Client: A tyrosine on one of the target's strands is met by both chains of my antibody Fv. The target is a HicB-like antitoxin domain-containing protein from Eubacteriales.

Target: MKFIYPAVFSKTDDGSYQGYFPDLECCYAKGDTLEDAVDDANEAAYNWISLELSEEDCSLPSVSDISDMNLKEGDIVRNISVNIRFYEGWDE

Starting Fv: VH: QVQLVQSGAEVKKPGASVKVSCKASGYTSPNYSDNWVRQAPRQGLEWMGMIRGKDGSTRYAQKFKDRVTMTRDTSTSTVYMELSSLRSEDTAVYYCARLEWDPEMPVRSYWGQGTLVTVSS VL: DIVMTQTPLSLSVTPGQPASISCRSSESVPLSRRINQLYWYLHKPGQPPQLLIYLADNRASGVPDRFSGSGSGTDFTLKISRVEAEDVGVYYCMQTLKTIYTFGGGTKVEIK

Computed backbone of the complex, before any changes:
């Protein structure tokens, strides 16, 4: 099953990147380059969503429009796509 | 800045229910959750559950799942925690706490002043 | 639920000396290779709890640089490089994995 959430990336003072998901509570990412941070965001979102779906009474949050985001100059928005299998033994 | 103001202290008998309110004021991120944390006398902090700001969905700690209900009134910016079938062990200070997240990457945590609930015969 | 175990249960520290508090989780708490869902709070007498450290190693806004967090997986540490009188209180670690939050049992820090 495929899930898509936007992530917002910002360059930090040391030249690295940080990311967060407006819709995924406390779901952050970081990397030395934007590419690294996007890869980290994919891993973070995969684990966040997988853990949420494993809970009894799970509820995934709604997806924000870009117009609802508090963006500052230089912020970069990427849609993060995650594919999740629901069967026991999800090794990949 | 967000301020959280809770309803006043309550005294209840075993078997009753209590409903504590938490009113938010000030600027808030659109991305937040309101959490309820309690502390019984001489005990540590105990998370009870949360309600999401965006859609009002809830998550409860297993210990409280059958006795707690968290709700909100968006028109008054108020969240509520109701705990039923009270026992003497539920005597505690109950805090509401807002966690916010945004692109600046500091997790922000705002806490209400606490509400003492005393359960006694 | 994930169980968070703190050691020691209490610390008595001479002002200006370092302090170290350990927190161990019953399950690993990484969200990614780079992100751990681990938080540190301080509960001072007569005040609501305050956030000190988020995501294992980031200081919250307004927290002095004498506080630092480290660790990953199941083992985490809060360090205070030089304890001051205002640091008295009970320190809690907390995990947020699965959107279920669990506090450690607390570590009381006192001045000798």
């Amino acid at each position: 099953m495929k899930f898509i959430y936007p992530a917002v990336f910002s360059k930090t003072d040391d030249g690295s990147y940080q990311g967060y998901f407006p819709d995924l509570e406390c779901c952050y990412a970081k990397g030395d380059t934007l590419e690294d941070a996007v890869d980290d965001a994919n891993e973070a979102a995969y684990n966040w969503i997988s853990l949420e779906l494993s809970e009894e009474d799970c509820s995934l949050p709604s997806v924000s429009d870009i117009s609802d985001m508090n963006l500052k100059e230089g912020d970069i928005v990427r849609n993060i796509s995650v594919n999740i299998r629901f069967y026991e033994g999800w090794d990949e | 800045q967000v301020q959280l103001v809770q309803s006043g202290a309550e005294v209840k008998k075993p078997g009753a229910s209590v409903k504590v309110s938490c009113k938010a004021s000030g600027y808030t991120s659109p991305n937040y959750s309101d959490n309820w944390v309690r502390q019984a006398p001489r005990q540590g902090l105990e998370w009870m559950g949360m309600i999401r700001g965006k859609d009002g969905s809830t998550r409860y700690a297993q210990k409280f799942k059958d006795r707690v209900t968290m709700t909100r009134d968006t028109s008054t910016s108020t969240v509520y925690m109701e705990l039923s079938s009270l026992r003497s062990e539920d005597t505690a200070v109950y805090y509401c706490a807002r966690l916010e997240w945004d692109p600046e990457m500091p997790v922000r945590s705002y806490w209400g002043q606490g509400t003492l609930v005393t359960v006694s015969s | 639920d994930i169980v968070m175990t703190q050691t020691p249960l209490s610390l008595s520290v001479t002002p200006g000396q370092p302090a170290s508090i350990s927190c161990r989780s019953s399950e690993s708490v990484p969200l990614s290779r780079r992100i751990n869902q681990l938080y540190w709070y301080l509960h001072k007498p007569g005040q609501p709890p305050q956030l000190l450290i988020y995501l294992a190693d980031n200081r919250a806004s307004g927290v002095p640089d004498r506080f630092s967090g480290s660790g990953s997986g199941t083992d985490f540490t809060l360090k205070i490089s030089r304890v001051e009188a205002e640091d008295v209180g009970v320190y809690y670690c907390m995990q947020t994995l699965k959107t279920i939050y669990t506090f450690g049992g607390g570590t009381k820090v006192e001045i000798k």

Consultant: That tyrosine is Y28. Target residues go unprefixed, while H: and L: mark the heavy and light chains, each numbered sequentially. All structures and outcomes here are computed predictions, untested by experiment. Each candidate is built on, and compared with, the best design so far, the incumbent.

Client: What does L:T96->M do in CDR-L3?

Consultant: Computed binding goes up, and the edit is kept. The threonine has no consistent partner, whereas methionine just reaches C26. The longer, nonpolar side chain may fill space beside that target loop, though the contact is slim evidence.

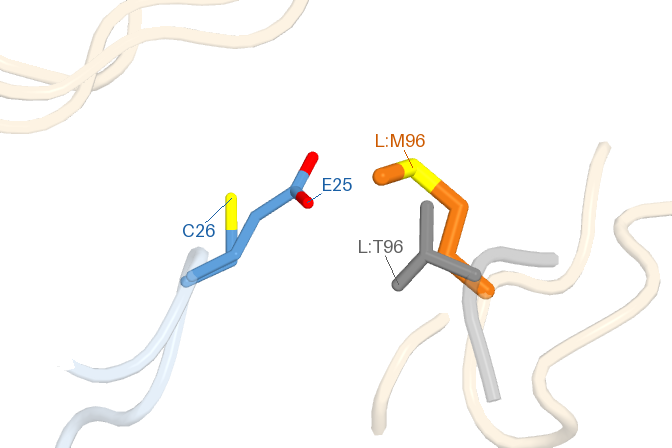
L:T96->M beside E25 and C26, with the old side chain gray, the new one orange and target residues blue. Only one of the repeated predictions is pictured each time, with dashes for its possible hydrogen bonds; the discussion ignores those that don't recur across predictions.

Client: And L:L31->M, in CDR-L1?

Consultant: Predicted affinity is lower, so leucine stays. It nestles against C27, A44, N47 and W48. Methionine retains A44, W48 and the backbone hydrogen bond to N47, but no longer packs against C27 or N47. Branched leucine probably fills this largely nonpolar patch better. Elsewhere, H:P103 gains a backbone bond to Q18 and L:R34 leaves G31.

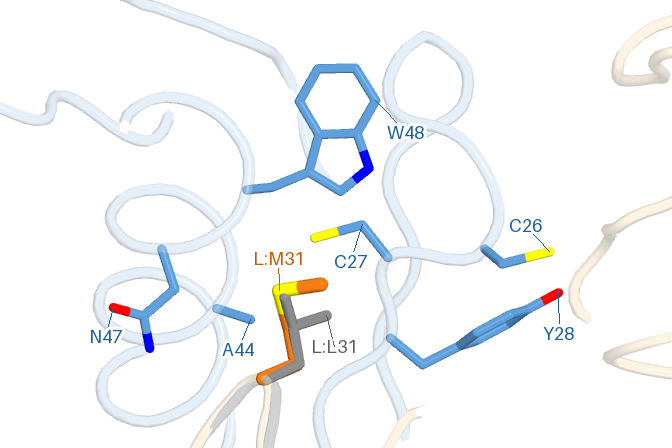
L:L31->M among C27, A44, N47 and W48.

Client: How about L:R34->F, in the same loop?

Consultant: It is computed to be unfavorable and is dropped. Arginine lies along K30, G31 and D40. With phenylalanine, the complex cannot be placed reliably, so there are no new contacts to interpret. A wholly nonpolar ring may suit those charged neighbors poorly, but that is conjecture.

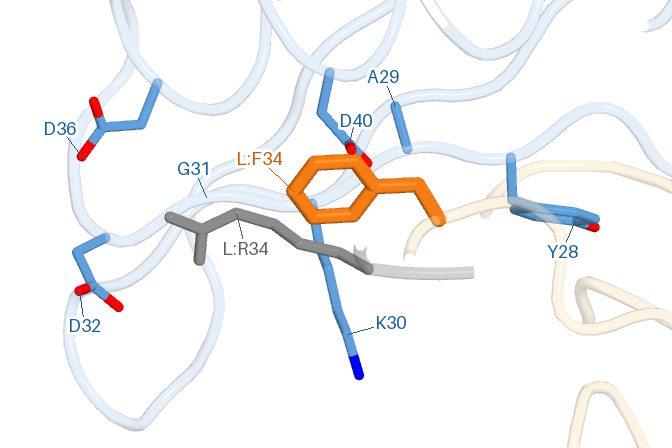
L:R34->F laid onto the earlier design's pose, near K30, G31, D32 and D40.

Client: What happens with H:D102->G in CDR-H3?

Consultant: Predicted binding is improved, making this the incumbent. Both residues hydrogen-bond to Y28 through the backbone, so that bond needs no side chain. H:R52 gains a bond to the S59 backbone and L:M96 settles against C26, while L:L31 loses its packing with N47. Shedding bulk or charge may let the loop sit more comfortably.

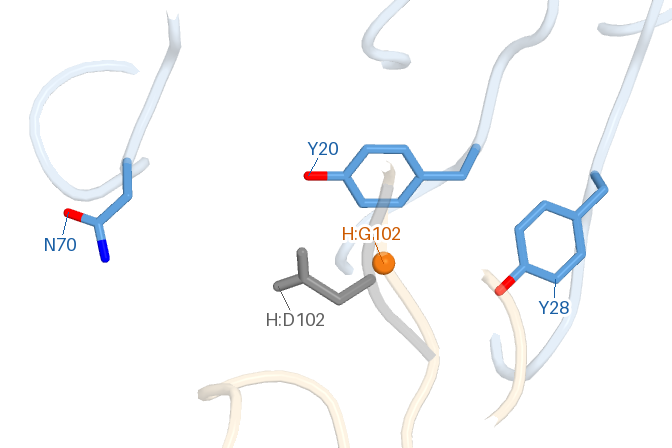
H:D102->G with Y20, Y28 and N70.

Client: And H:G102->Y at that position?

Consultant: Computed binding goes down, and glycine remains. The backbone bond to Y28 survives and L:L31 regains its N47 packing, so the contacts do not explain the drop. Since glycine beats both aspartate and tyrosine, I infer that the loop benefits from its small size or backbone freedom.

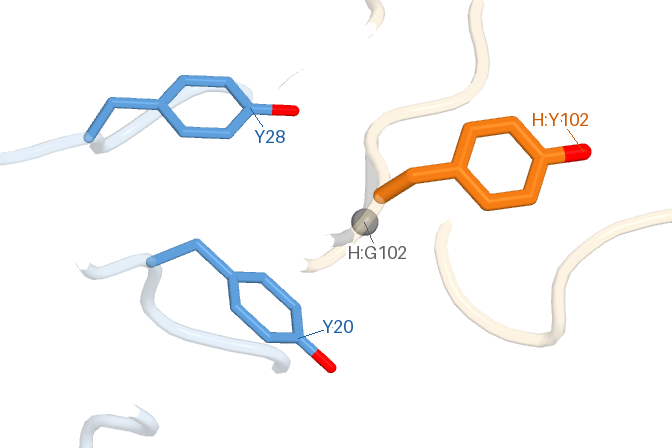
H:G102->Y beside Y20 and Y28.

Client: What does L:R34->Q give?

Consultant: Predicted binding is essentially unchanged, so the incumbent stands. Glutamine rests against K30 and D40 as arginine does, and L:L31 again picks up N47. The positive charge appears dispensable for this packing.

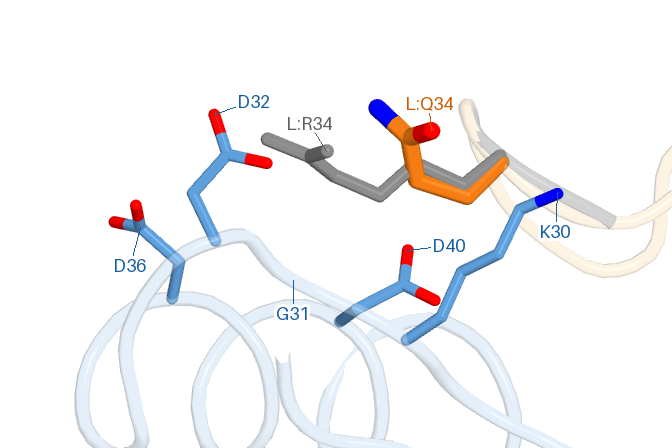
L:R34->Q near K30, D32 and D40.

Client: And L:R34->Y?

Consultant: Predicted affinity is about the same, and arginine stays. Tyrosine preserves the K30 and D40 packing and adds a hydrogen bond to D36, to no evident benefit. A ring can therefore fit. Its hydroxyl may distinguish it from phenylalanine, although those two candidates come from different incumbents.

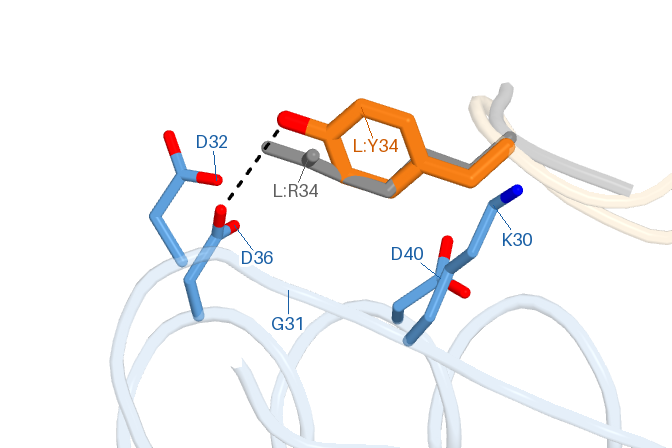
L:R34->Y with K30, D36 and D40.

Client: Next door, what about L:R33->K?

Consultant: Computed binding holds level, and the edit is set aside. Lysine keeps the backbone hydrogen bond to E43 but loses arginine's salt bridge and packing with that helix residue. Surface ion pairs often add little, because water already solvates both partners well, which may apply here.

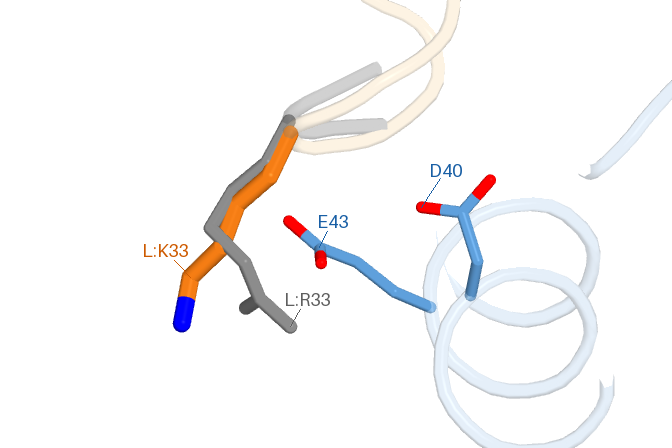
L:R33->K beside D40 and E43.

Client: How does L:Y39->W fare, at the end of CDR-L1?

Consultant: It is computed to be neutral, so tyrosine remains. Tyrosine only grazes C26. The larger tryptophan packs against it, but L:M96 loses its own contact there. One contact seems simply to replace another.

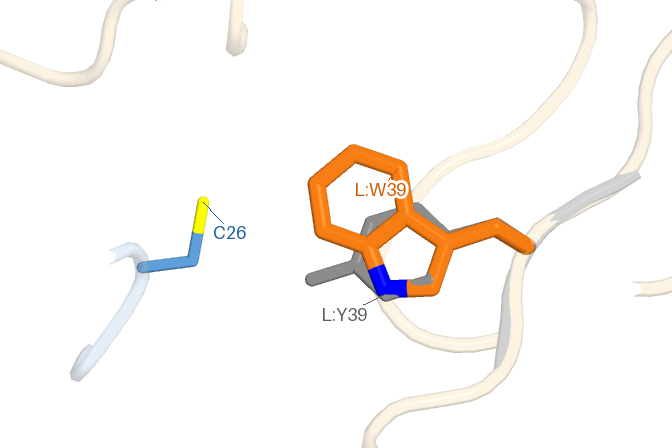
L:Y39->W next to C26.

Client: What if a side chain goes altogether, as in L:R33->G?

Consultant: Predicted binding hardly moves, and the incumbent stays. The salt bridge, packing and backbone bond with E43 give way to glancing contact with D40 and E43. New packing of H:W101 on P22 and L:T99 on W48 may compensate, but lysine and glycine together suggest that this arginine contributes little.

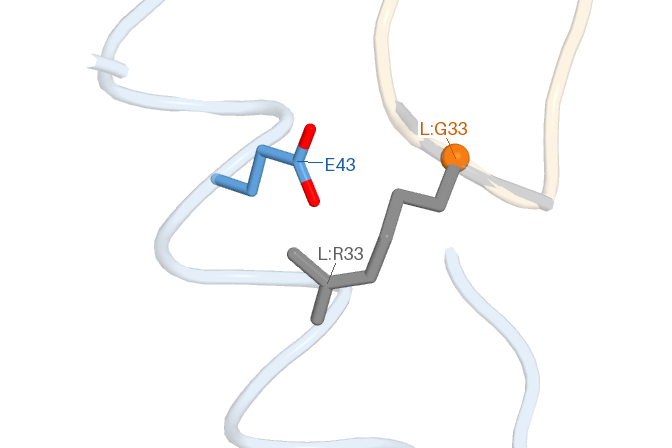
L:R33->G beside E43.

Client: And a charge reversal in CDR-H3, H:E104->K?

Consultant: There is no clear change in predicted affinity, so glutamate is retained. It lies against K72, whereas lysine merely brushes Q18. Meanwhile H:D55 gains hydrogen bonds to S62, and H:W101 packs against P22. Either the K72 contact matters little or these gains offset its loss.

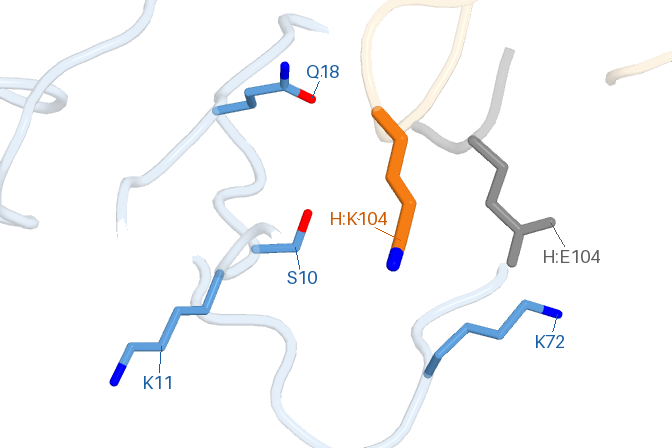
H:E104->K with S10, K11, Q18 and K72.

Client: What about H:P106->T, further along that loop?

Consultant: Predicted affinity is higher, and threonine is carried forward. The backbone hydrogen bond to Y28 is there with either residue, and the one addition is elsewhere, from H:D55 to the S62 backbone. Proline's ring restricts the backbone, so removing it may ease the loop's fit around Y28.

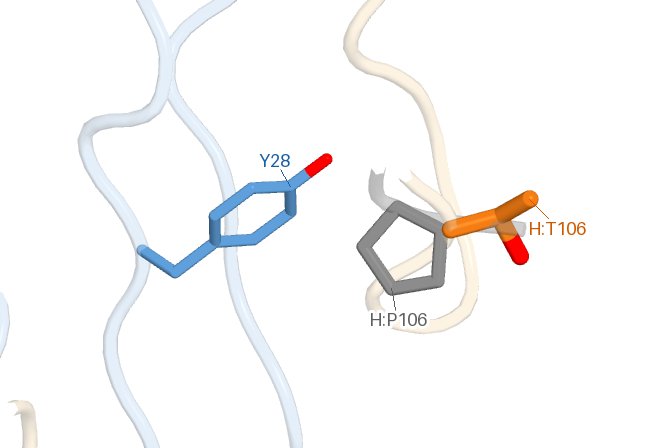
H:P106->T beside Y28.

Client: How does L:Y101->G do in CDR-L3?

Consultant: Predicted binding is reduced, so tyrosine stays. It donates a hydrogen bond to E25, while glycine makes no lasting contact. The bond from H:R52 to S59, the backbone bond from L:R33 to E43 and the packing of L:R34 on G31 also vanish. The tyrosine may both satisfy the carboxylate and steady the wider interface.

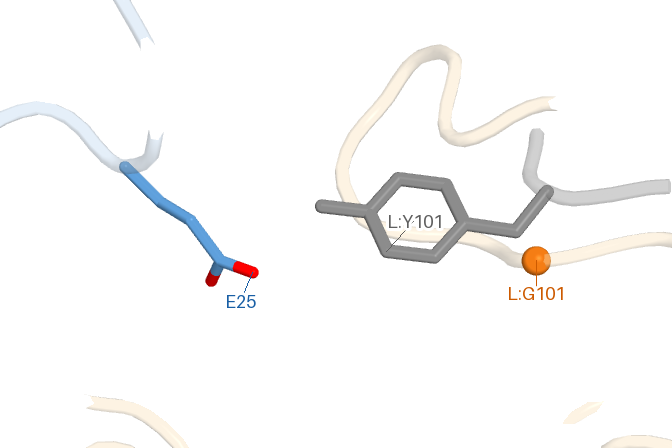
L:Y101->G next to E25.

Client: And L:P30->R, in CDR-L1?

Consultant: This edit is computed to be favorable and joins the incumbent. Neither residue has a stable contact with the target, so the effect looks indirect. L:R34 gains a salt bridge to D32 and a backbone bond to D40, giving up G31 and a bond to the K30 backbone. H:D55 also loses its S62 bond. Replacing proline may let CDR-L1 rearrange, or the added charge may suit this acidic target.

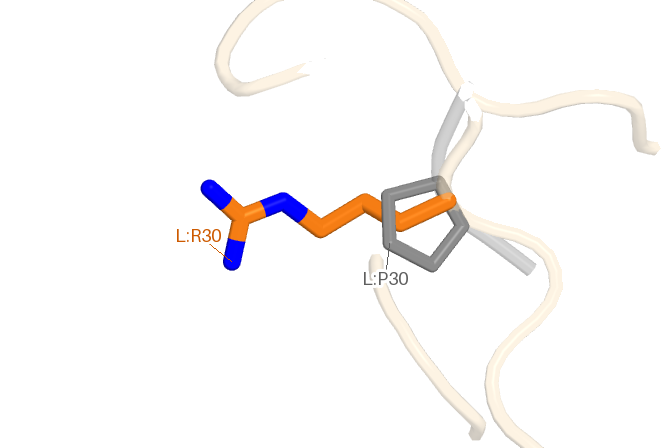
L:P30->R, with no target residue near enough to draw.

Client: What does H:T106->L do?

Consultant: Computed binding stays about level, and threonine is kept. The backbone bond to Y28 persists. H:V107 gains contact with C26 and L:M96 with E25, while H:D55 replaces H:K54 in bonding to the S62 backbone. With polar threonine and nonpolar leucine performing alike, the earlier gain plausibly comes from losing proline.

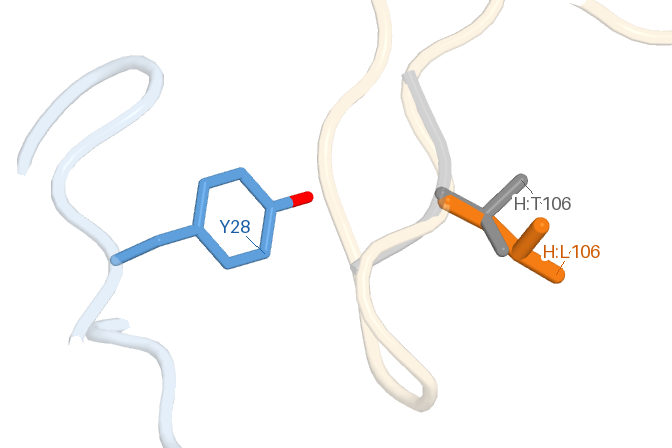
H:T106->L beside Y28.

Client: And L:R34->N?

Consultant: Predicted binding is effectively unchanged, leaving arginine in place. Asparagine loses the D32 salt bridge, keeps the K30 and D40 packing and the backbone bond to D40, and adds hydrogen bonds to D40 and the K30 backbone. Several side chains with polar groups apparently serve equally well.

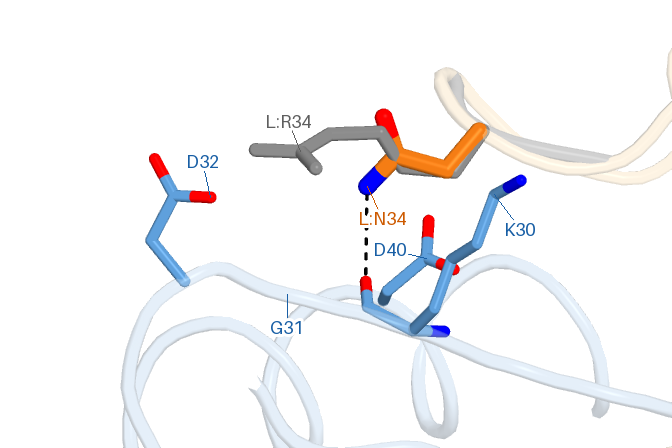
L:R34->N among K30, G31, D32 and D40.

Client: Which design comes out best overall?

Consultant: The one carrying H:D102->G/H:P106->T/L:P30->R/L:T96->M, whose predicted binding is far better than the starting Fv's.

Its sequence: VH: QVQLVQSGAEVKKPGASVKVSCKASGYTSPNYSDNWVRQAPRQGLEWMGMIRGKDGSTRYAQKFKDRVTMTRDTSTSTVYMELSSLRSEDTAVYYCARLEWGPEMTVRSYWGQGTLVTVSS VL: DIVMTQTPLSLSVTPGQPASISCRSSESVRLSRRINQLYWYLHKPGQPPQLLIYLADNRASGVPDRFSGSGSGTDFTLKISRVEAEDVGVYYCMQMLKTIYTFGGGTKVEIK

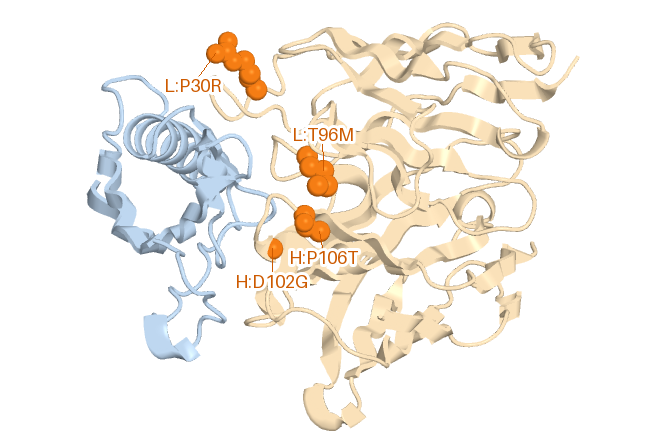
The final complex, with the target pale blue, the binder pale orange and side chains that differ from the start as orange spheres.

Client: So what does this target want from a binder?

Consultant: The predictions favor surrounding Y28 with nonpolar side chains, here H:W101, H:M105, H:V107, L:I35 and L:L55, plus backbone bonds from CDR-H3. They also pair H:K54 with D23, and H:R52 and H:R59 with E52, though no candidate tests any of these side chains.

Among the edited positions, they favor leucine at L:31 against C27, A44 and W48, tyrosine at L:101 for E25, and methionine at L:96 near C26. Loop shape seems to matter too, with glycine preferred at H:102, threonine or leucine at H:106, and arginine at L:30. L:33 and H:104 are tolerant, and L:34 accepts varied side chains that can hydrogen-bond. The predictions argue against phenylalanine there, proline at H:106 or L:30, aspartate or tyrosine at H:102, methionine at L:31, and stripping the side chain from L:101.